A nanobody against cytidine deaminase

The nanobody covers a patch of cytidine deaminase from Thermodesulfobacteriota where a helix bearing leucines lies beside loops rich in charged and polar side chains. All structures and outcomes described here are model predictions, with no experiment behind them.

Target sequence: MLKFKEKAVNEKQLHLLSKAKDAALNSYSPYSKFRVGAAVLANDKIYLGANIENASLGLSICAERVALSNAIFNKAKDIEGIAVFCIDAKKIDSKTFFIQSLPCGACRQWISELAPNAWIVTNGSENPLSLKDLLPNAFNFNPD

Starting nanobody: EVQLVESGGGLVQAGGSLRLSCVASGIDISAYTLAWYRQPPGNERDWVATISRSSIKYADSVKGRFTVSRDNAKNTLYLQMNSLEPEDTATYYCWDFGGAIWGQGTLVTVSS

In silico complex, binder last:
Amino acid sequence: MLKFKEKAVNEKQLHLLSKAKDAALNSYSPYSKFRVGAAVLANDKIYLGANIENASLGLSICAERVALSNAIFNKAKDIEGIAVFCIDAKKIDSKTFFIQSLPCGACRQWISELAPNAWIVTNGSENPLSLKDLLPNAFNFNPD
Amino acid sequence: EVQLVESGGGLVQAGGSLRLSCVASGIDISAYTLAWYRQPPGNERDWVATISRSSIKYADSVKGRFTVSRDNAKNTLYLQMNSLEPEDTATYYCWDFGGAIWGQGTLVTVSS
Repeated sequence: MLKFKEKAVNEKQLHLLSKAKDAALNSYSPYSKFRVGAAVLANDKIYLGANIENASLGLSICAERVALSNAIFNKAKDIEGIAVFCIDAKKIDSKTFFIQSLPCGACRQWISELAPNAWIVTNGSENPLSLKDLLPNAFNFNPD
Repeated sequence: EVQLVESGGGLVQAGGSLRLSCVASGIDISAYTLAWYRQPPGNERDWVATISRSSIKYADSVKGRFTVSRDNAKNTLYLQMNSLEPEDTATYYCWDFGGAIWGQGTLVTVSS
């Protein structure tokens, strides 16, 4: 059992989650109809993203990667937190909602590279998560 | 579309009890994870308790004194507060994780 699960989501994290919710309204998702928003927090600044789908589905970009791209383009350092909000996730039970709200595998790898120590909150999780919770053996090209 | 409305706050003497209500609309609370937070005067909101479909968790400061329950027929979340202390004085808020939505809050004042 992960120690991180015993902490409650705090007000800063809930605020970031609310910003991710607002960002989801800017989704371009005509194919799946699944709107996802993301917010990246670094040095008291918030960088938003929403998913951008493509008819060639492999070219779609997840909300988290849009938000991370925004942050990196703006030279953000010390990324502290990431929030993900899926407006359209199904909620049959709490476990299913939890799984459906998690970042996809590509996004987990991006987080491992760009923000490995950031806390992660989603609208399906009652606790903050870490990258180690989601991708414990992430690919790492850096031999140091 | 999702709305949470808290009620039941008021002035109570130390050692007393109070029950807060959070009436939800636009969601089925039996399927969502909801929480109580409180904001003491001049401070950030602090976590009090969380209820999911399968579990209920409490902050250490309220464990044994506060109880969360829900009435699915009324779509209402409750916070039963017993053995109240002046340090419990705060505005109490209901939070819906699924919708990232706060209620308006209800003020609880515990006098010594």

Numbering runs sequentially along each chain and follows no antibody scheme. At the start, binder Tyr37, Trp95, Phe97 and Trp102 gather around target Leu14, while binder Arg45 and Lys57 form salt bridges with target Glu11 and Glu126, respectively.

p.Arg53Gly: keep or toss, binding-wise? Keep; predicted binding improves, and this mutant becomes the running best. In CDR2, Arg53 rests against target Asp93, whereas glycine has no steady partner. Binder Ala100 also loses touch with target Leu17. Lost contacts do not explain a gain, but a bulky side chain may be a burden here.

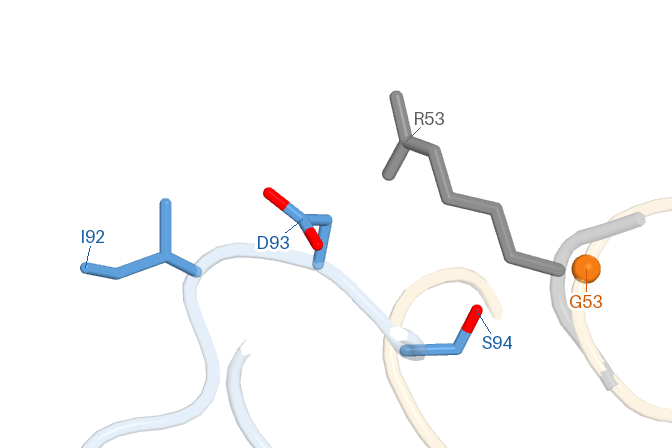
p.Arg53Gly near target Ile92, Asp93 and Ser94, with the old side chain gray, the new one orange and target residues blue. Here and below, any dashes link polar atoms that lie close in one sampled model; the text follows the consensus of the predictions, so the two can differ.

What is the expected binding outcome of p.Tyr58Glu? Probably unchanged binding, so tyrosine stays. Neither side chain at this CDR2 position holds a lasting contact with the target.

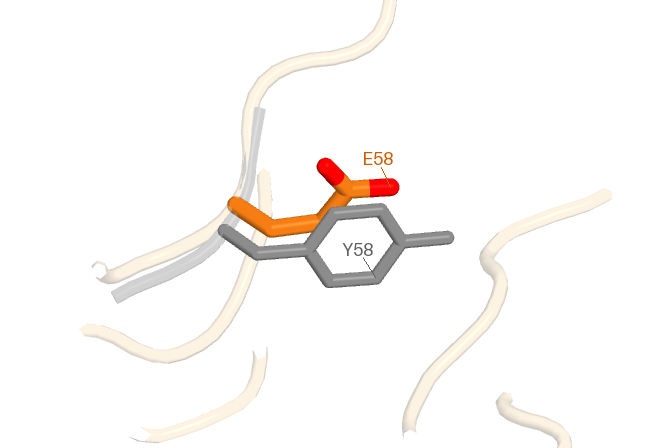
p.Tyr58Glu, with no target residue near enough to draw.

How does p.Phe97Val affect affinity for the target? Predicted affinity falls sharply, and phenylalanine stays. The binder's CDR3 ring lies against target Val9, Leu14 and Glu126, and with valine the nanobody cannot be placed reliably. The smaller side chain probably cannot span these residues.

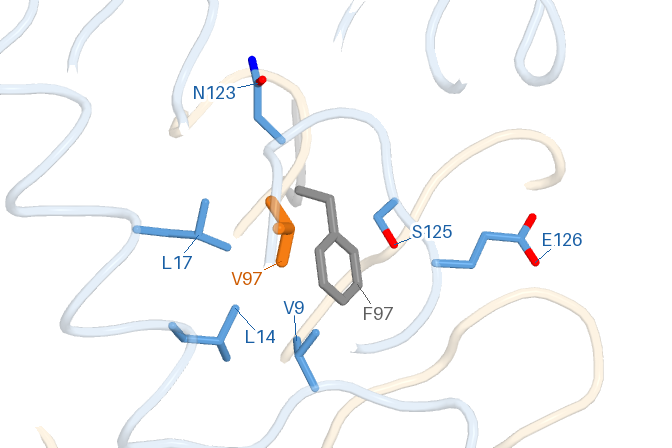
p.Phe97Val among target Val9, Leu14, Leu17 and Glu126.

Is p.Ala100Tyr an upgrade over the running best for binding? No, it is a large predicted downgrade and is dropped. In CDR3, Ala100 touches target Lys21 and Phe85. Tyrosine keeps Phe85, trades Lys21 for target Leu14, Leu17 and Ser18, and hydrogen-bonds to the Leu14 backbone. Despite these additions, the ring may be too large to sit comfortably against the helix.

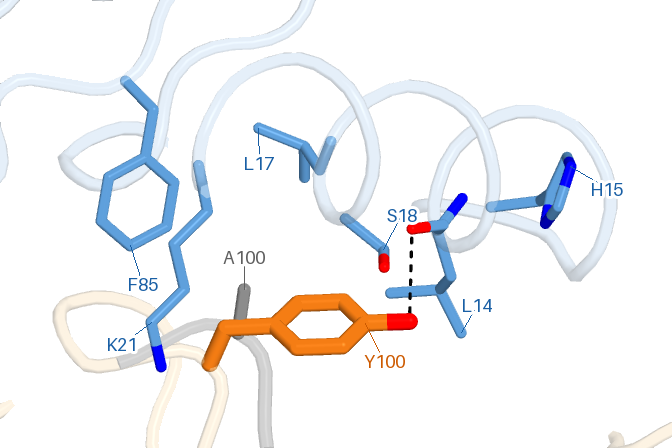
p.Ala100Tyr beside target Leu14, Leu17, Ser18, Lys21 and Phe85.

How does p.Thr33Lys + p.Gly99Ile look for binding? Poor; modelled binding deteriorates greatly, and neither is kept. In CDR1, lysine leans on target Glu126, which threonine only grazes, but forms no salt bridge. Binder position 99 retains its backbone hydrogen bond to target Lys21, while binder Gly98 loses its bond to target Asn123. An unpaired charge or a less flexible CDR3 could be responsible.

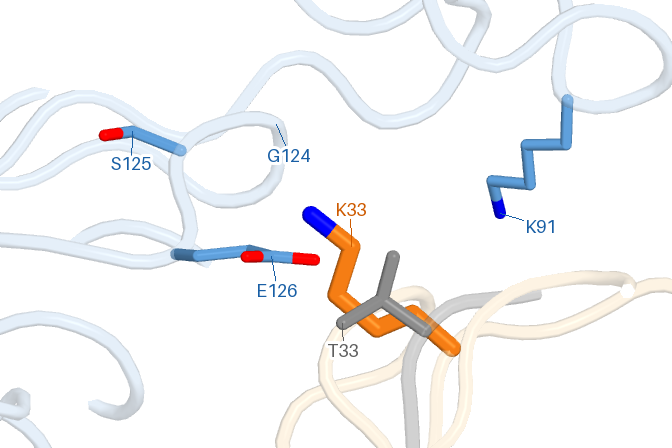
p.Thr33Lys near target Lys91, Gly124, Ser125 and Glu126.

Should p.Trp95Val be kept or tossed? Tossed; computed binding is far worse. This CDR3 tryptophan presses against target Leu14, and the valine mutant has no trustworthy bound arrangement. A broad ring is probably needed to cover that hydrophobic spot.

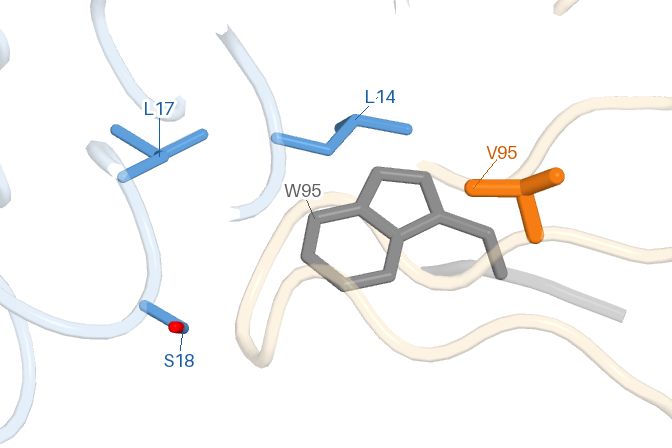
p.Trp95Val facing target Leu14, Leu17 and Ser18.

What is p.Gly98Thr expected to do to binding? Probably nothing, so glycine remains. The hydrogen bond to target Asn123 survives, as it uses the binder's backbone. Binder Tyr32 and Ala100 lose contact with target Lys91 and Lys21, respectively, at no evident cost.

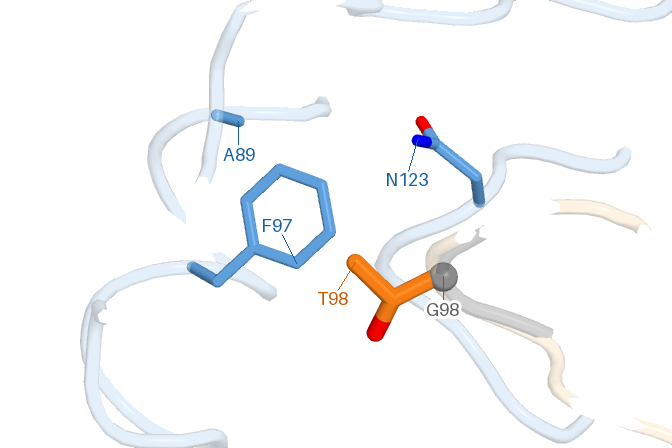
p.Gly98Thr near target Ala89, Phe97 and Asn123.

What effect does p.Phe97Tyr + p.Gly98Gln have on affinity? Predicted affinity decreases, and the pair is dropped. Binder Tyr97 keeps target Val9 and Glu126 but loses Leu14. Binder Gln98 retains the backbone bond and reaches the target's own Phe97, while the salt bridge from binder Lys57 disappears. A hydroxyl may suit the hydrophobic cluster poorly, though neither mutation is tested alone.

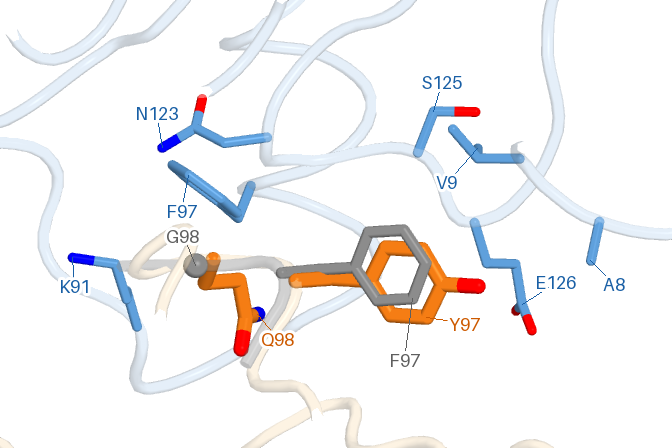
p.Phe97Tyr + p.Gly98Gln among target Val9, Phe97, Asn123 and Glu126.

Does p.Thr33Ile upgrade binding over the running best? Yes, it is a predicted upgrade and is carried forward. Where threonine only brushes target Glu126, isoleucine lies along target Gly124, Ser125 and Glu126. It branches like threonine but is larger and nonpolar, which probably gives a closer fit against this loop.

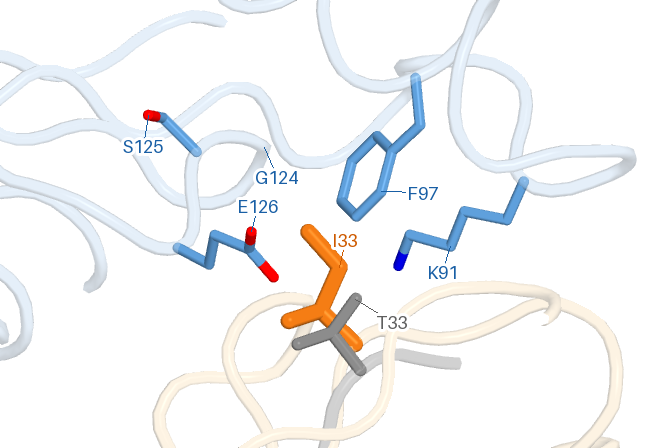
p.Thr33Ile beside target Gly124, Ser125 and Glu126.

How does binding look with p.Ile101Val? Unremarkable, with no predicted change, so isoleucine stays. Both residues at this CDR3 position merely skim target Lys21, so removing a methyl group presumably matters little.

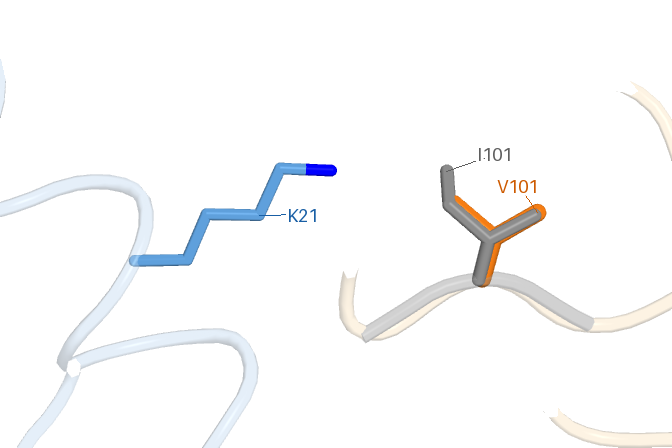
p.Ile101Val near target Lys21.

p.Gly53Ser: keep or toss? Either, since modelled binding is unaffected; the running best retains glycine. Serine adds a hydrogen bond to target Ser94 where glycine has no stable contact, but this may only replace a bond to water.

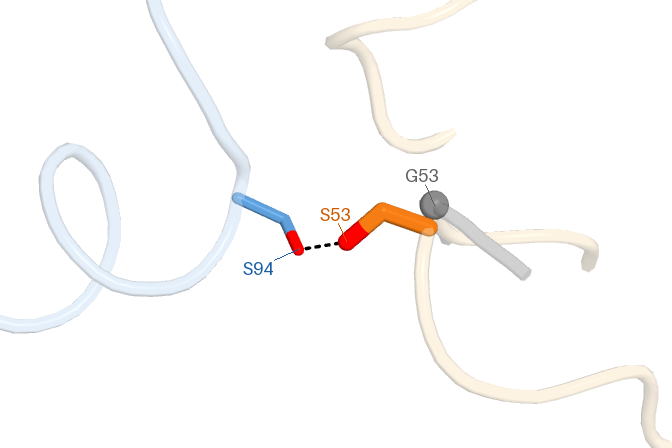
p.Gly53Ser next to target Ser94.

What binding outcome is expected from p.Tyr32Trp? Probably no change, and tyrosine stays. Either CDR1 ring rests on target Lys91, and the larger one finds no further partner.

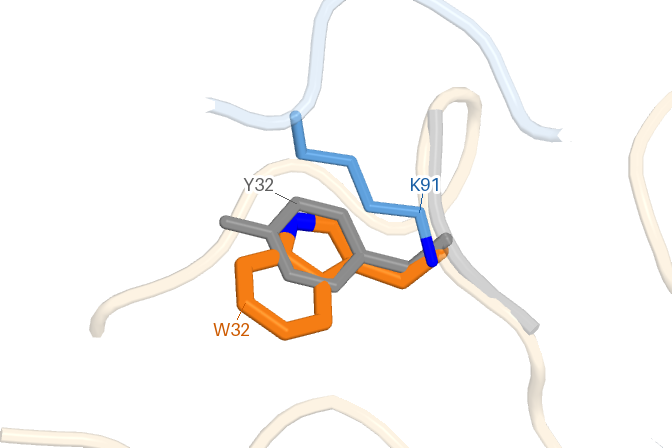
p.Tyr32Trp beside target Lys91.

How does affinity respond to p.Gly53Asp + p.Gly99Asp? Computed affinity increases, making this the running best. Unlike glycine, binder Asp53 nestles against target Ser94 and hydrogen-bonds to its backbone and side chain, despite the like charge of target Asp93 nearby. Binder Asp99 keeps the backbone bond to target Lys21, whose positive charge may welcome an acid. Binder Ser55 gains a hydrogen bond to target Glu126, and binder Lys57 meets target Glu6. The gain cannot be assigned to either mutation alone.

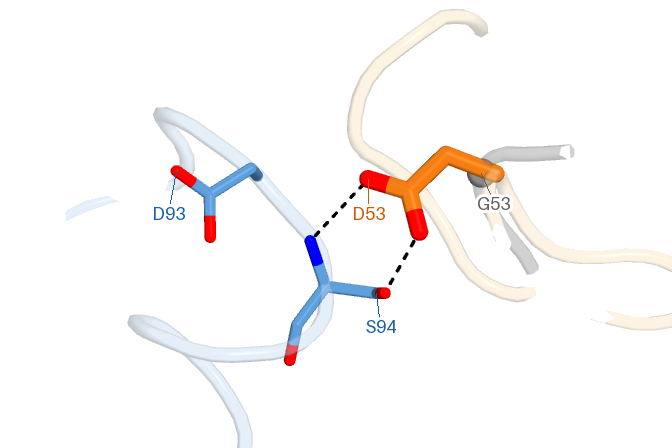
p.Gly53Asp beside target Asp93 and Ser94.

Is p.Tyr32Leu an upgrade for binding? No, it is predicted to be a sideways move and is not kept. Leucine contacts target Lys91 as tyrosine does, suggesting that a ring is optional. A new salt bridge from binder Asp99 to that lysine brings no net benefit.

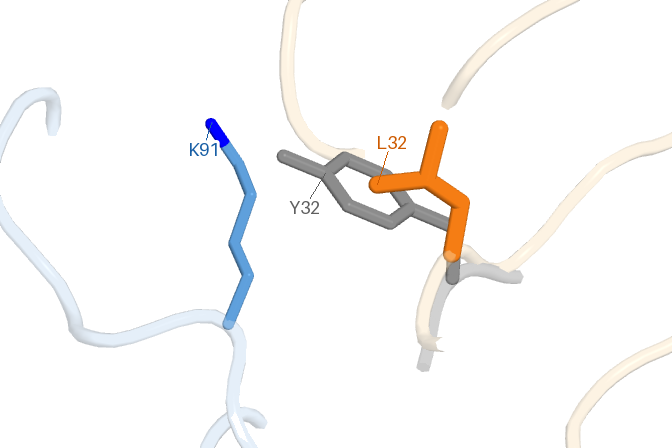
p.Tyr32Leu against target Lys91.

How does p.Asp53Ile + p.Ala100Leu look for binding? Poor; predicted binding deteriorates steeply, and both are discarded. Isoleucine touches target Asp93 and Ser94 without aspartate's hydrogen bonds, while leucine adds target Leu17 and Ser18 to alanine's contacts. Binder Phe97 gains neighbors, but binder Arg45 loses its backbone bond to target Glu11, and binder Ile33 leaves target Gly124. Lost bonds, crowding at the helix or both may be to blame.

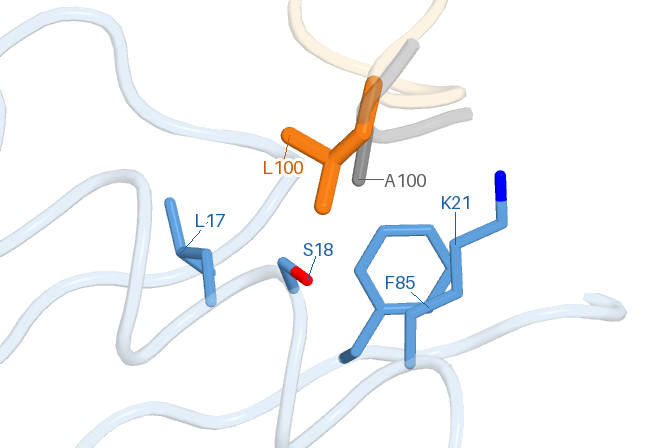
p.Ala100Leu among target Leu17, Ser18, Lys21 and Phe85.

p.Asp53Tyr: keep or toss, binding-wise? Toss; binding is predicted to worsen. Tyrosine lies against target Asp93 and Ser94 but gives up the hydrogen bonds to Ser94, and binder Ser55 loses its bond to target Glu126. As with arginine, bulk seems a poor match for this loop.

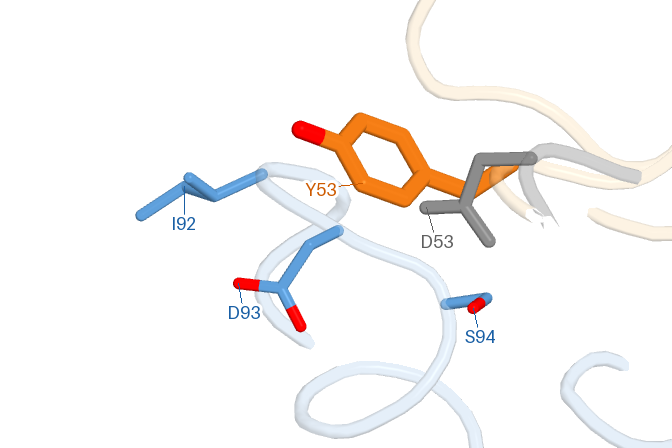
p.Asp53Tyr near target Ile92, Asp93 and Ser94.

The best design overall is p.Thr33Ile + p.Arg53Asp + p.Gly99Asp relative to the starting nanobody, and its predicted binding is far better.

Final sequence: EVQLVESGGGLVQAGGSLRLSCVASGIDISAYILAWYRQPPGNERDWVATISDSSIKYADSVKGRFTVSRDNAKNTLYLQMNSLEPEDTATYYCWDFGDAIWGQGTLVTVSS

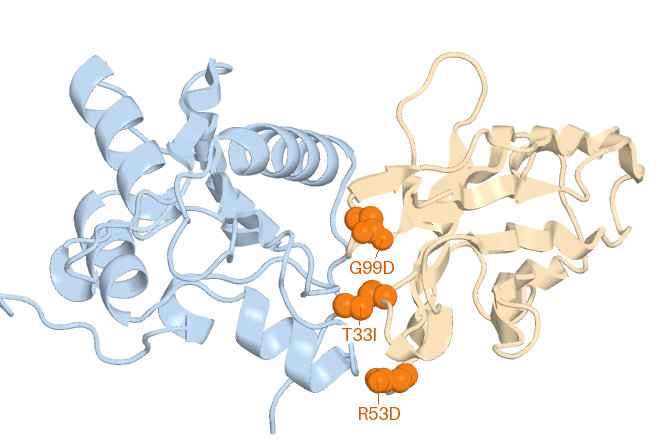
The final complex, with the target pale blue, the binder pale orange and side chains that differ from the start as orange spheres.

The predictions favor a binder that keeps the aromatic Trp95 and Phe97 against target Leu14, alongside framework Tyr37 and Trp102, with backbone bonds from binder positions 98 and 99 to target Asn123 and Lys21. They prefer isoleucine at binder position 33, along the target loop from Gly124 to Glu126, and aspartates together at binder positions 53 and 99, the first hydrogen-bonding to target Ser94. Binder positions 32, 58 and 101 tolerate the substitutions tried. On the binder, the predictions argue against shrinking position 95 or 97 to valine, placing bulk at 53, or replacing the small Ala100 with a large side chain, even one that adds contacts.